# Nanobody recognition of a helical surface on a CopG domain protein

A glutamate on one helix of the target, flanked by small alanines, faced a tyrosine and two arginines of the starting nanobody. The target was a ribbon-helix-helix CopG domain-containing protein from an unclassified Caudoviricetes virus.

Target sequence: MTGIRVYTLLTPGQKAELTALAAKLDRSVSYLIGRAIKDHIGGRARYSSAEATKKVFTRTDKETADRVKAVAAANSVHEWEVVNAAVETYLEAQN

Starting nanobody: DVQLQASGGGSVQAGGSLRLSCVASQNISFWDFAGWYRQVPGSQRERVALIDKDKIYYAGSVEGRFTISRDNAKNSIYLQMNNLKPEDSAVYYCRAIAGGAYWGQGTQVTVSS

Modelled complex:
């Protein structure tokens, strides 16, 4: 798969919930992380890294990767924290 | 579609107990994931206790005090909350991922010191 690799760290609970959703949708965890970035970056601004120990990856296009970088810089946080917040927003919004 | 109904909230003194129930409107024998979350106004929802197939996870702040359980015959999950503390005060929500992703309506838990 081509594209730019982007990673995040998830808590065990985030990882469990995302994995269950991926299975229900017949998609990979990687695909859902990509959707979360595209659809929910910059949404909720709370960045929390506590207990985030499960490293996961996605591949995305340059525009999306650059957007993650820009949001991280604007909020003085790591890129993986931006992705984590996007995933959390995505998970909460599924309903 | 599937509806989740949470109940069992209320007011209790610190050290007390409450039992929350969440009932699904349809058979939940297909549950891949179920759990309890809580939210204090102005904060994002926090994961409290989760069942992921046969694995159970607890937030560190509630481990040893709260117990999640599931009764497939009643299409329900429960949260037994013992030794309650004021910081446990929140609106509690249940979630299920079973053929779709669903949230229940919240039930208020208030623990006074």
């Amino acid at each position: 798969m081509t594209g730019i690799r982007v990673y995040t760290l998830l808590t065990p609970g985030q990882k469990a919930e995302l994995t269950a959703l991926a299975a229900k949708l017949d998609r990979s965890v990687s695909y859902l992380i990509g959707r979360a970035i595209k659809d929910h970056i910059g949404g909720r601004a709370r960045y929390s890294s506590a207990e985030a120990t499960k490293k996961v990856f996605t591949r995305t296009d340059k525009e999306t990767a650059d957007r993650v970088k820009a949001v991280a810089a604007a909020n003085s946080v790591h890129e993986w924290e931006v992705v984590n917040a996007a995933v959390e927003t995505y998970l909460e919004a599924q309903n | 579609d599937v509806q989740l109904q949470a109940s069992g909230g209320g007011s209790v003194q610190a050290g007390g107990s409450l039992r929350l129930s969440c009932v699904a409107s349809q058979n939940i024998s297909f549950w891949d994931f179920a759990g309890w979350y809580r939210q204090v106004p102005g904060s994002q929802r926090e994961r409290v206790a989760l069942i992921d197939k046969d694995k159970i996870y607890y937030a560190g702040s509630v481990e040893g005090r709260f117990t999640i359980s599931r009764d497939n015959a009643k299409n329900s999950i429960y949260l037994q909350m013992n030794n309650l503390k004021p910081e446990d005060s929140a609106v509690y929500y249940c979630r299920a991922i079973a053929g779709g992703a669903y949230w229940g309506q919240g039930t208020q838990v208030t623990v006074s010191s």

All structures and effects described here were computed, and none was confirmed by experiment. Numbering runs sequentially along each chain, without an antibody scheme.

The glutamate, target E17, formed salt bridges with nanobody R47 and R95 and a hydrogen bond with nanobody Y37. Nanobody F33 and I97 covered the same helix from A16 to K24, while nanobody R45 and W103 met target E92 near the C terminus. Each design was made by editing the best nanobody so far, called the reference, and was compared with it.

## 1. F33->Y and I97->V

Engineered into the starting nanobody, F33->Y and I97->V were predicted to loosen binding greatly. In CDR1, F33 had rested on target A16, E17 and A20, and in CDR3, I97 had covered target A20, L21 and K24. The edits added a hydroxyl to one and removed a carbon from the other, but no reliable complex emerged to show which mattered. Neither was kept.

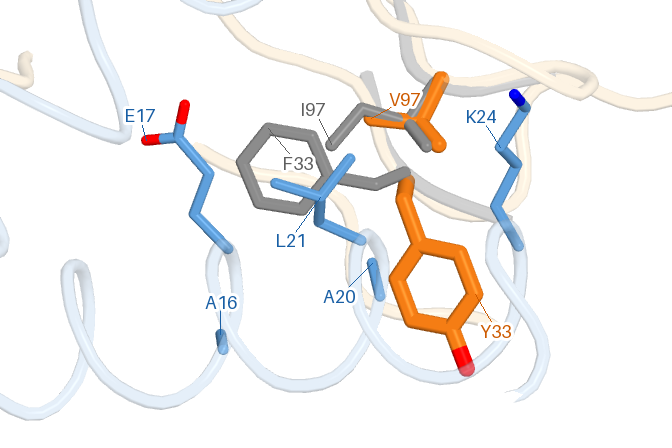
F33->Y and I97->V laid onto the earlier pose, with old side chains gray, new ones orange and target A16, E17, A20, L21 and K24 blue. These views use one predicted model apiece and draw its polar contacts as dashes; a bond that most other predictions lack is treated as absent in the text.

## 2. F33->Y and D52->Y

Predicted affinity following F33->Y and D52->Y turned out higher. Y33 kept the ring's contacts and added a hydrogen bond to target E17. In CDR2, D52 had reached only target A16, whereas Y52 also covered T19 and A20. A broad ring probably suited these methyl-bearing residues better than a carboxylate did, though the edits were not separated. Despite losing the R45 salt bridge and W103 hydrogen bond to target E92, this design became the reference.

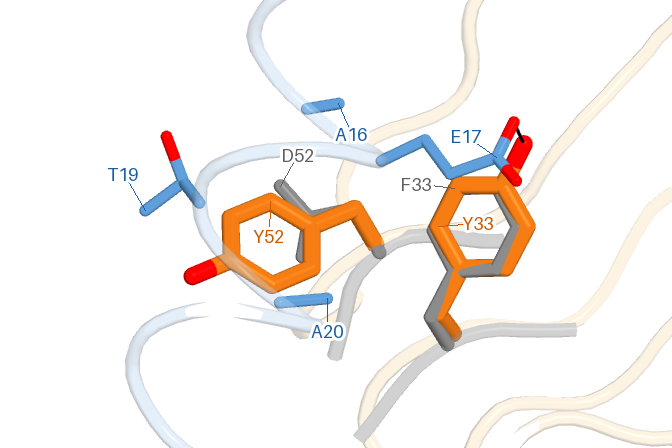
F33->Y and D52->Y beside target A16, E17, T19 and A20.

## 3. Y57->A, I97->R and G99->D

For Y57->A, I97->R and G99->D, modelled binding worsened sharply. Y57 in CDR2 had lain against target P12, and G99 in CDR3 had grazed target K24. The variant could not be placed with confidence. One plausible cause was the arginine, which put positive charge where I97 had met nonpolar target L21 and the like-charged K24. The reference stood.

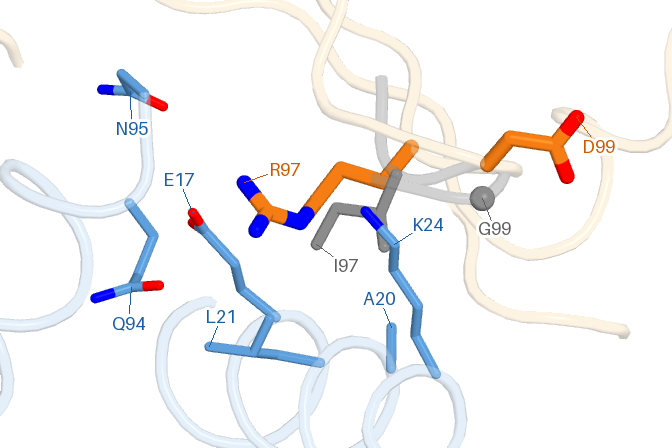
I97->R and G99->D near target E17, A20, L21, K24, Q94 and N95.

## 4. W31->D, L50->I and A98->I

Introduced together, W31->D, L50->I and A98->I tightened predicted binding. Positions 31 in CDR1 and 98 in CDR3 made no lasting contact before or after, and I50 in CDR2 gave up the leucine's contact with target G13. Nanobody W103 regained its hydrogen bond to the target E92 backbone. The edited residues' own contacts did not explain the gain. All three edits entered the reference.

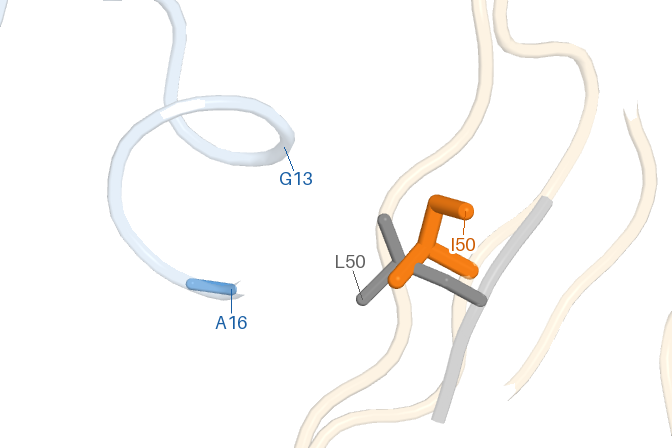
L50->I beside target G13 and A16.

## 5. Y33->F, Y52->D and K53->G

Computed affinity following Y33->F, Y52->D and K53->G turned out much lower. F33 kept its packing but could not hydrogen-bond to target E17, and D52 held target A16 while losing A20. Neighboring position 53 made no stable contact in either form. Nanobody Q44 also lost a hydrogen bond to target E92, and I97 lost contact with target E17. Reduced coverage of the helix may have contributed, and the edits were discarded.

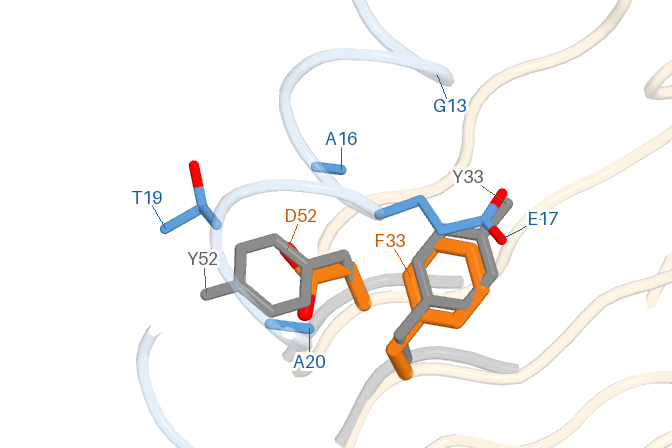
Y33->F and Y52->D beside target G13, A16, E17, T19 and A20.

## 6. Y57->F and R95->G

With Y57->F and R95->G, binding was predicted to worsen greatly. F57 still met target P12 and added A16. Glycine in CDR3, however, could replace neither the R95 salt bridge to target E17 nor its hydrogen bonds to the backbone of target L91 and Q94. The pose shifted, and a salt bridge between nanobody D32 and target K24 disappeared. Removing an arginine that linked two parts of the site was the likelier cause. The reference was unchanged.

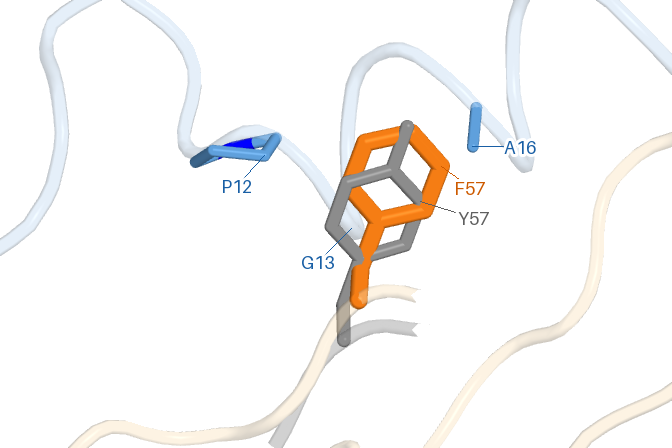
Y57->F beside target P12, G13 and A16.

## 7. Y52->L and I97->V

Built into the reference, Y52->L and I97->V greatly loosened modelled binding. L52 retained the contacts with target A16 and A20. V97 only brushed target K24, where isoleucine had spanned E17, A20, L21 and K24. Nanobody I98 picked up target E17 and L21, but the D32 salt bridge was lost. Valine appeared too short for this surface, although the leucine could have shared the blame. Both edits were dropped.

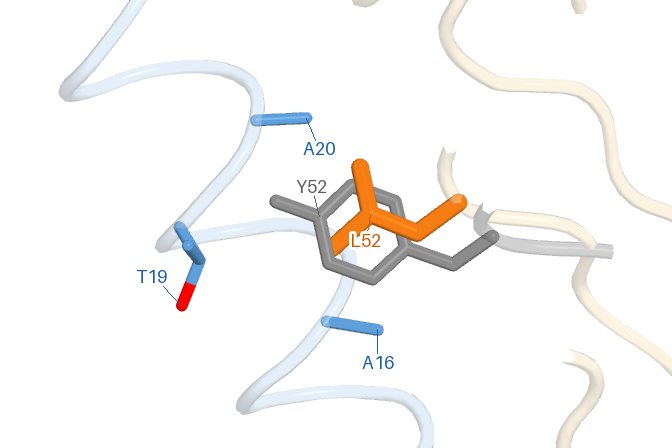
Y52->L beside target A16, T19 and A20.

## 8. Y33->F and R95->F

Predicted affinity following Y33->F and R95->F turned out about the same. The nanobody nevertheless docked differently. Both positions left target E17, with F33 settling on target I41, G42 and V71 and F95 on target A70 and A74. The result described a different, largely nonpolar interface and did not show that phenylalanine could do the arginine's job. The reference was retained.

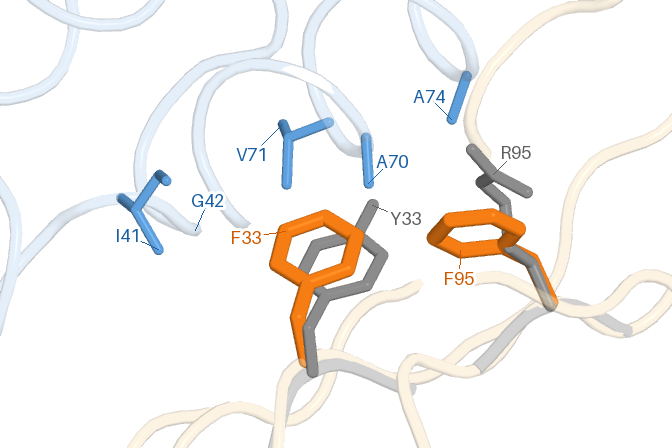
Y33->F and R95->F near target I41, G42, A70, V71 and A74, with the old binder laid onto the new pose.

## 9. G99->A and Y102->F

For the CDR3 edits G99->A and Y102->F, computed binding worsened. A99 grazed target K24 as glycine had, while F102 lost the tyrosine's faint contact with target N95. Elsewhere, nanobody D32 and Y57 gained packing, and the Q44 hydrogen bond to target E92 was lost. These small changes offered no clear explanation, and neither edit was kept.

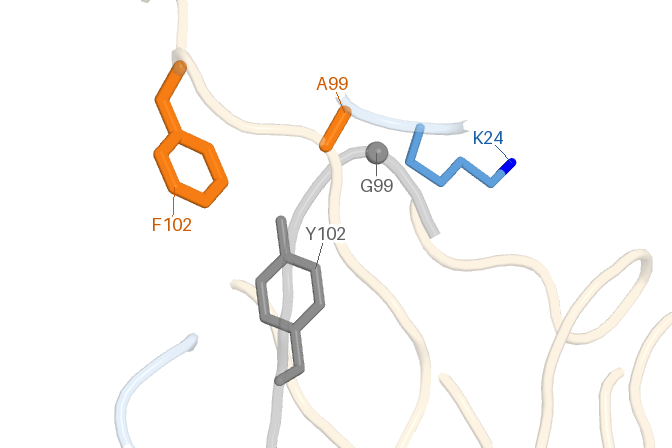
G99->A and Y102->F with target K24, the old binder laid onto the new pose.

## 10. D32->Y and Y33->R

Placed in CDR1, D32->Y and Y33->R were expected to loosen binding severely. No dependable pose was found. The edits removed both the carboxylate paired with target K24 and the ring lying over target A16, E17 and A20. Arginine might have paired with E17, but it was probably a poor cover for the alanines. The reference stood.

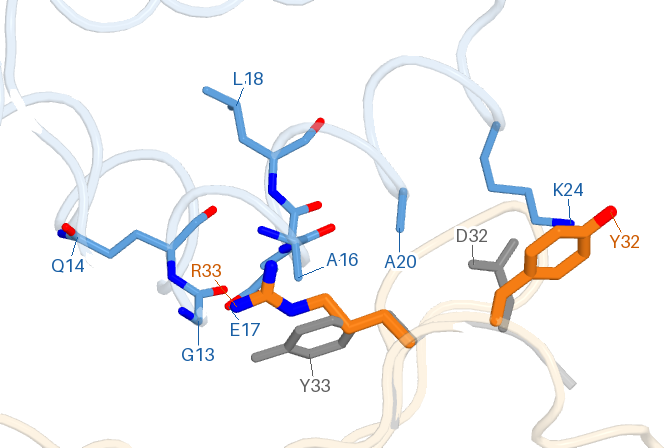
D32->Y and Y33->R laid onto the earlier pose, near target A16, E17, A20 and K24.

## 11. R95->F and I97->Q

Modelled affinity following R95->F and I97->Q turned out far lower. The nanobody again moved, with F95 on target A70 and A74 and Q97 against target R67. With both the charged link to target E17 and the nonpolar contact with target L21 gone, CDR3 apparently had little to hold it at the original site. The edits were set aside.

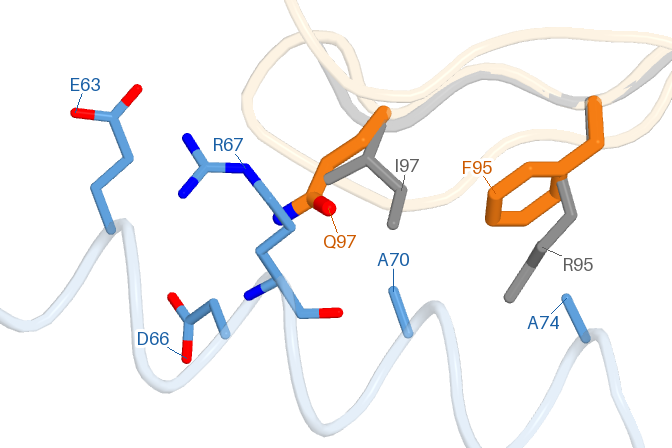
R95->F and I97->Q near target R67, A70 and A74, with the old binder laid onto the new pose.

## 12. Y33->F and I56->S

With Y33->F and I56->S, predicted binding improved. F33 kept target A16, E17 and A20 without the hydrogen bond, and position 56 in CDR2 had no lasting contact either way. Nanobody Y57 gained target A16 as Y52 lost it, and the Q44 bond to target E92 and I97 contact with target E17 lapsed. The contacts did not account for the gain, but the hydroxyl at 33 was evidently dispensable here, which suggested that Y52 had mattered in design 2. This design became the reference.

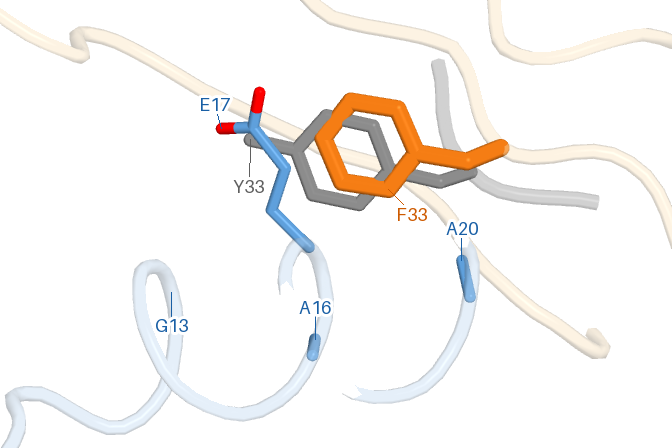
Y33->F beside target G13, A16, E17 and A20.

## 13. A59->N and G100->S

Engineered into the new reference, A59->N and G100->S roughly preserved computed binding. N59 in CDR2 only skimmed target E51, like the alanine, and position 100 in CDR3 still made no stable contact. Nanobody I97 lost target A20. Small polar side chains seemed tolerable at these margins, but neither was adopted.

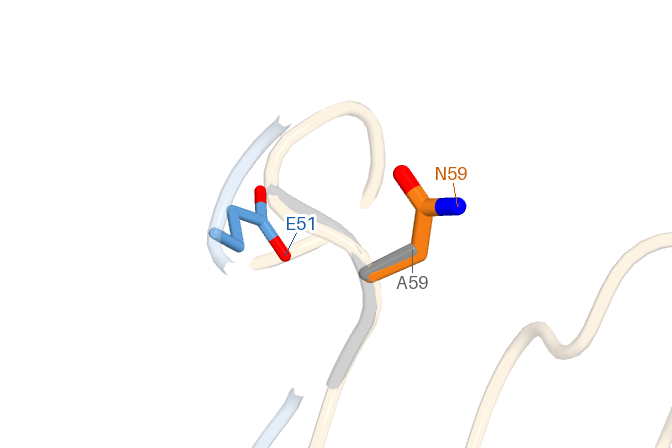
A59->N beside target E51.

## 14. Y52->D, G99->D and A101->D

Expected affinity following Y52->D, G99->D and A101->D turned out much lower. Y52 had covered target A20, G99 had grazed target K24, and A101 in CDR3 had rested on target Q94. The variant had no trustworthy pose. Three new carboxylates may have been costly to desolvate near a site already rich in glutamate. The reference was unchanged.

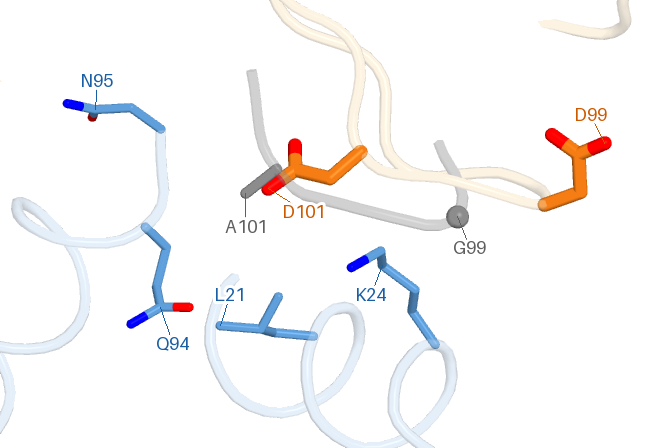
G99->D and A101->D near target L21, K24, Q94 and N95.

## 15. F30->Y, Y57->A and G99->N

For F30->Y, Y57->A and G99->N, modelled binding held about level. Position 30 in CDR1 made no lasting contact in either form, and N99 lost the glancing contact with target K24. A57 kept target P12 but released G13 and A16. Nanobody Y52 extended onto target A16 and T19, perhaps compensating. The edits were not carried forward.

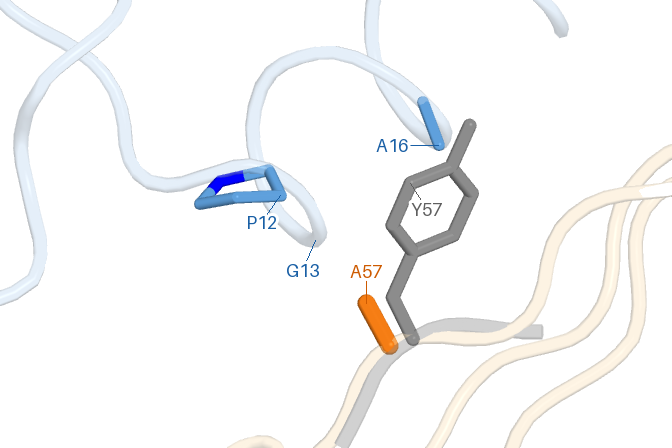
Y57->A beside target P12, G13 and A16.

## 16. F30->Y, Y57->A and G100->S

Combined in the reference, F30->Y, Y57->A and G100->S left predicted binding essentially intact. Y30 and S100 did not engage the target, and A57 again kept only target P12. This time nanobody I50 reached target A16, while I97 lost target A20 and W103 let go of target E92. Those W103 contacts thus appeared expendable in this setting. The reference stayed.

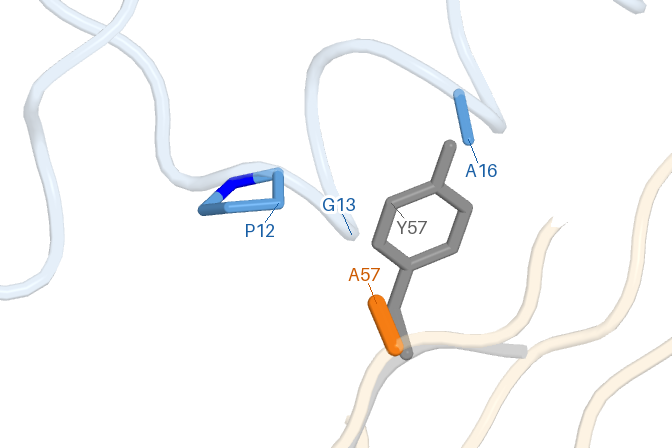
Y57->A near target P12, G13 and A16.

## 17. Y57->A and A59->N

Computed affinity following Y57->A and A59->N turned out practically unchanged. A57 met only target P12, N59 skimmed target E51, and nanobody Y52 took over target A16. A backbone hydrogen bond between nanobody W103 and target N95 was lost. The ring at 57 again looked optional, possibly because neighbors could cover A16. Neither edit was adopted.

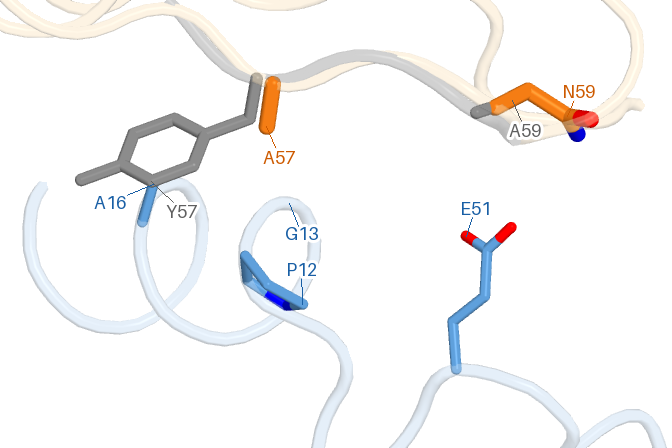
Y57->A and A59->N with target P12, G13, A16 and E51.

## 18. D32->T and A101->L

With D32->T and A101->L, binding was predicted to worsen. Neutral T32 lost the salt bridge to target K24. The larger L101 still met only target Q94, and the W103 backbone bond to target N95 lapsed. That bond had been lost harmlessly in design 17, which pointed toward the missing charge pair, though leucine's bulk could not be excluded. The reference stood.

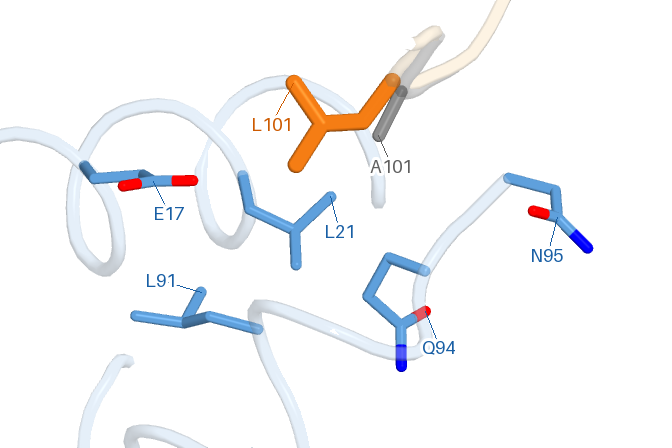
A101->L near target E17, L21, L91, Q94 and N95.

## 19. F33->W and Y52->R

Introduced into the reference, F33->W and Y52->R greatly loosened modelled binding. F33 had covered target A16, E17 and A20, with Y52 also on A20. No reliable complex emerged. Tryptophan may have crowded the helix, or arginine may have been too polar for its alanine face. Both edits were discarded.

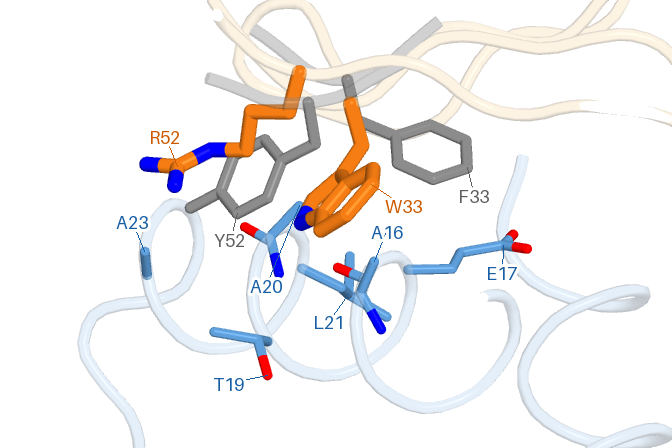
F33->W and Y52->R laid onto the earlier pose, near target A16, E17, T19, A20, L21 and A23.

## What the predictions favored

Design 12 was the best overall, with a confidently modelled interface and far better predicted binding than the start. It carried W31->D, L50->I, D52->Y, I56->S and A98->I, with position 33 back at phenylalanine.

Final nanobody: DVQLQASGGGSVQAGGSLRLSCVASQNISFDDFAGWYRQVPGSQRERVAIIYKDKSYYAGSVEGRFTISRDNAKNSIYLQMNNLKPEDSAVYYCRAIIGGAYWGQGTQVTVSS

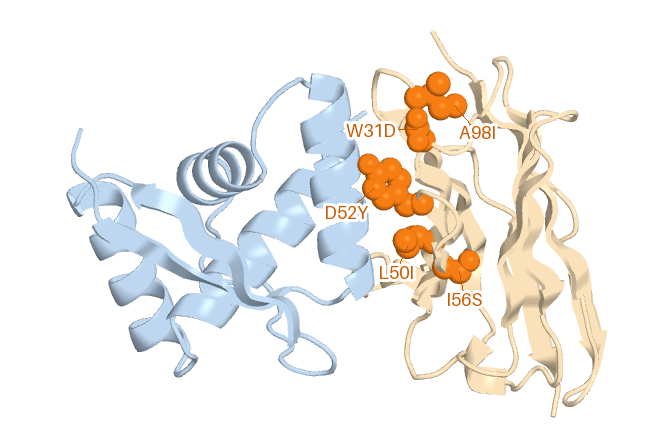
The final complex, with the target pale blue, the nanobody pale orange and side chains that differ from the start as orange spheres.

The predictions favored surrounding target E17 with positive charge and hydrogen-bond donors, supplied by nanobody R47, R95 and Y37. R95 also reached the backbone of target L91 and Q94, and every design lacking it shifted or changed pose. Complementary charges completed the site, with nanobody D32 on target K24, R47 on target E88 and R45 on target E92.

The target's A16, A20 and L21 surface favored nonpolar cover from the nanobody: phenylalanine or tyrosine at 33, tyrosine at 52 and isoleucine at 97. Nanobody positions 30, 57, 59 and 100 tolerated the changes tried in the final background without gain.

Because edits always came in groups, the warnings remained inferences. The predictions argued against removing R95 or D32, shortening I97 or making it polar, placing tryptophan or arginine at 33, giving up the ring at 52, and adding acidic side chains at 99 and 101.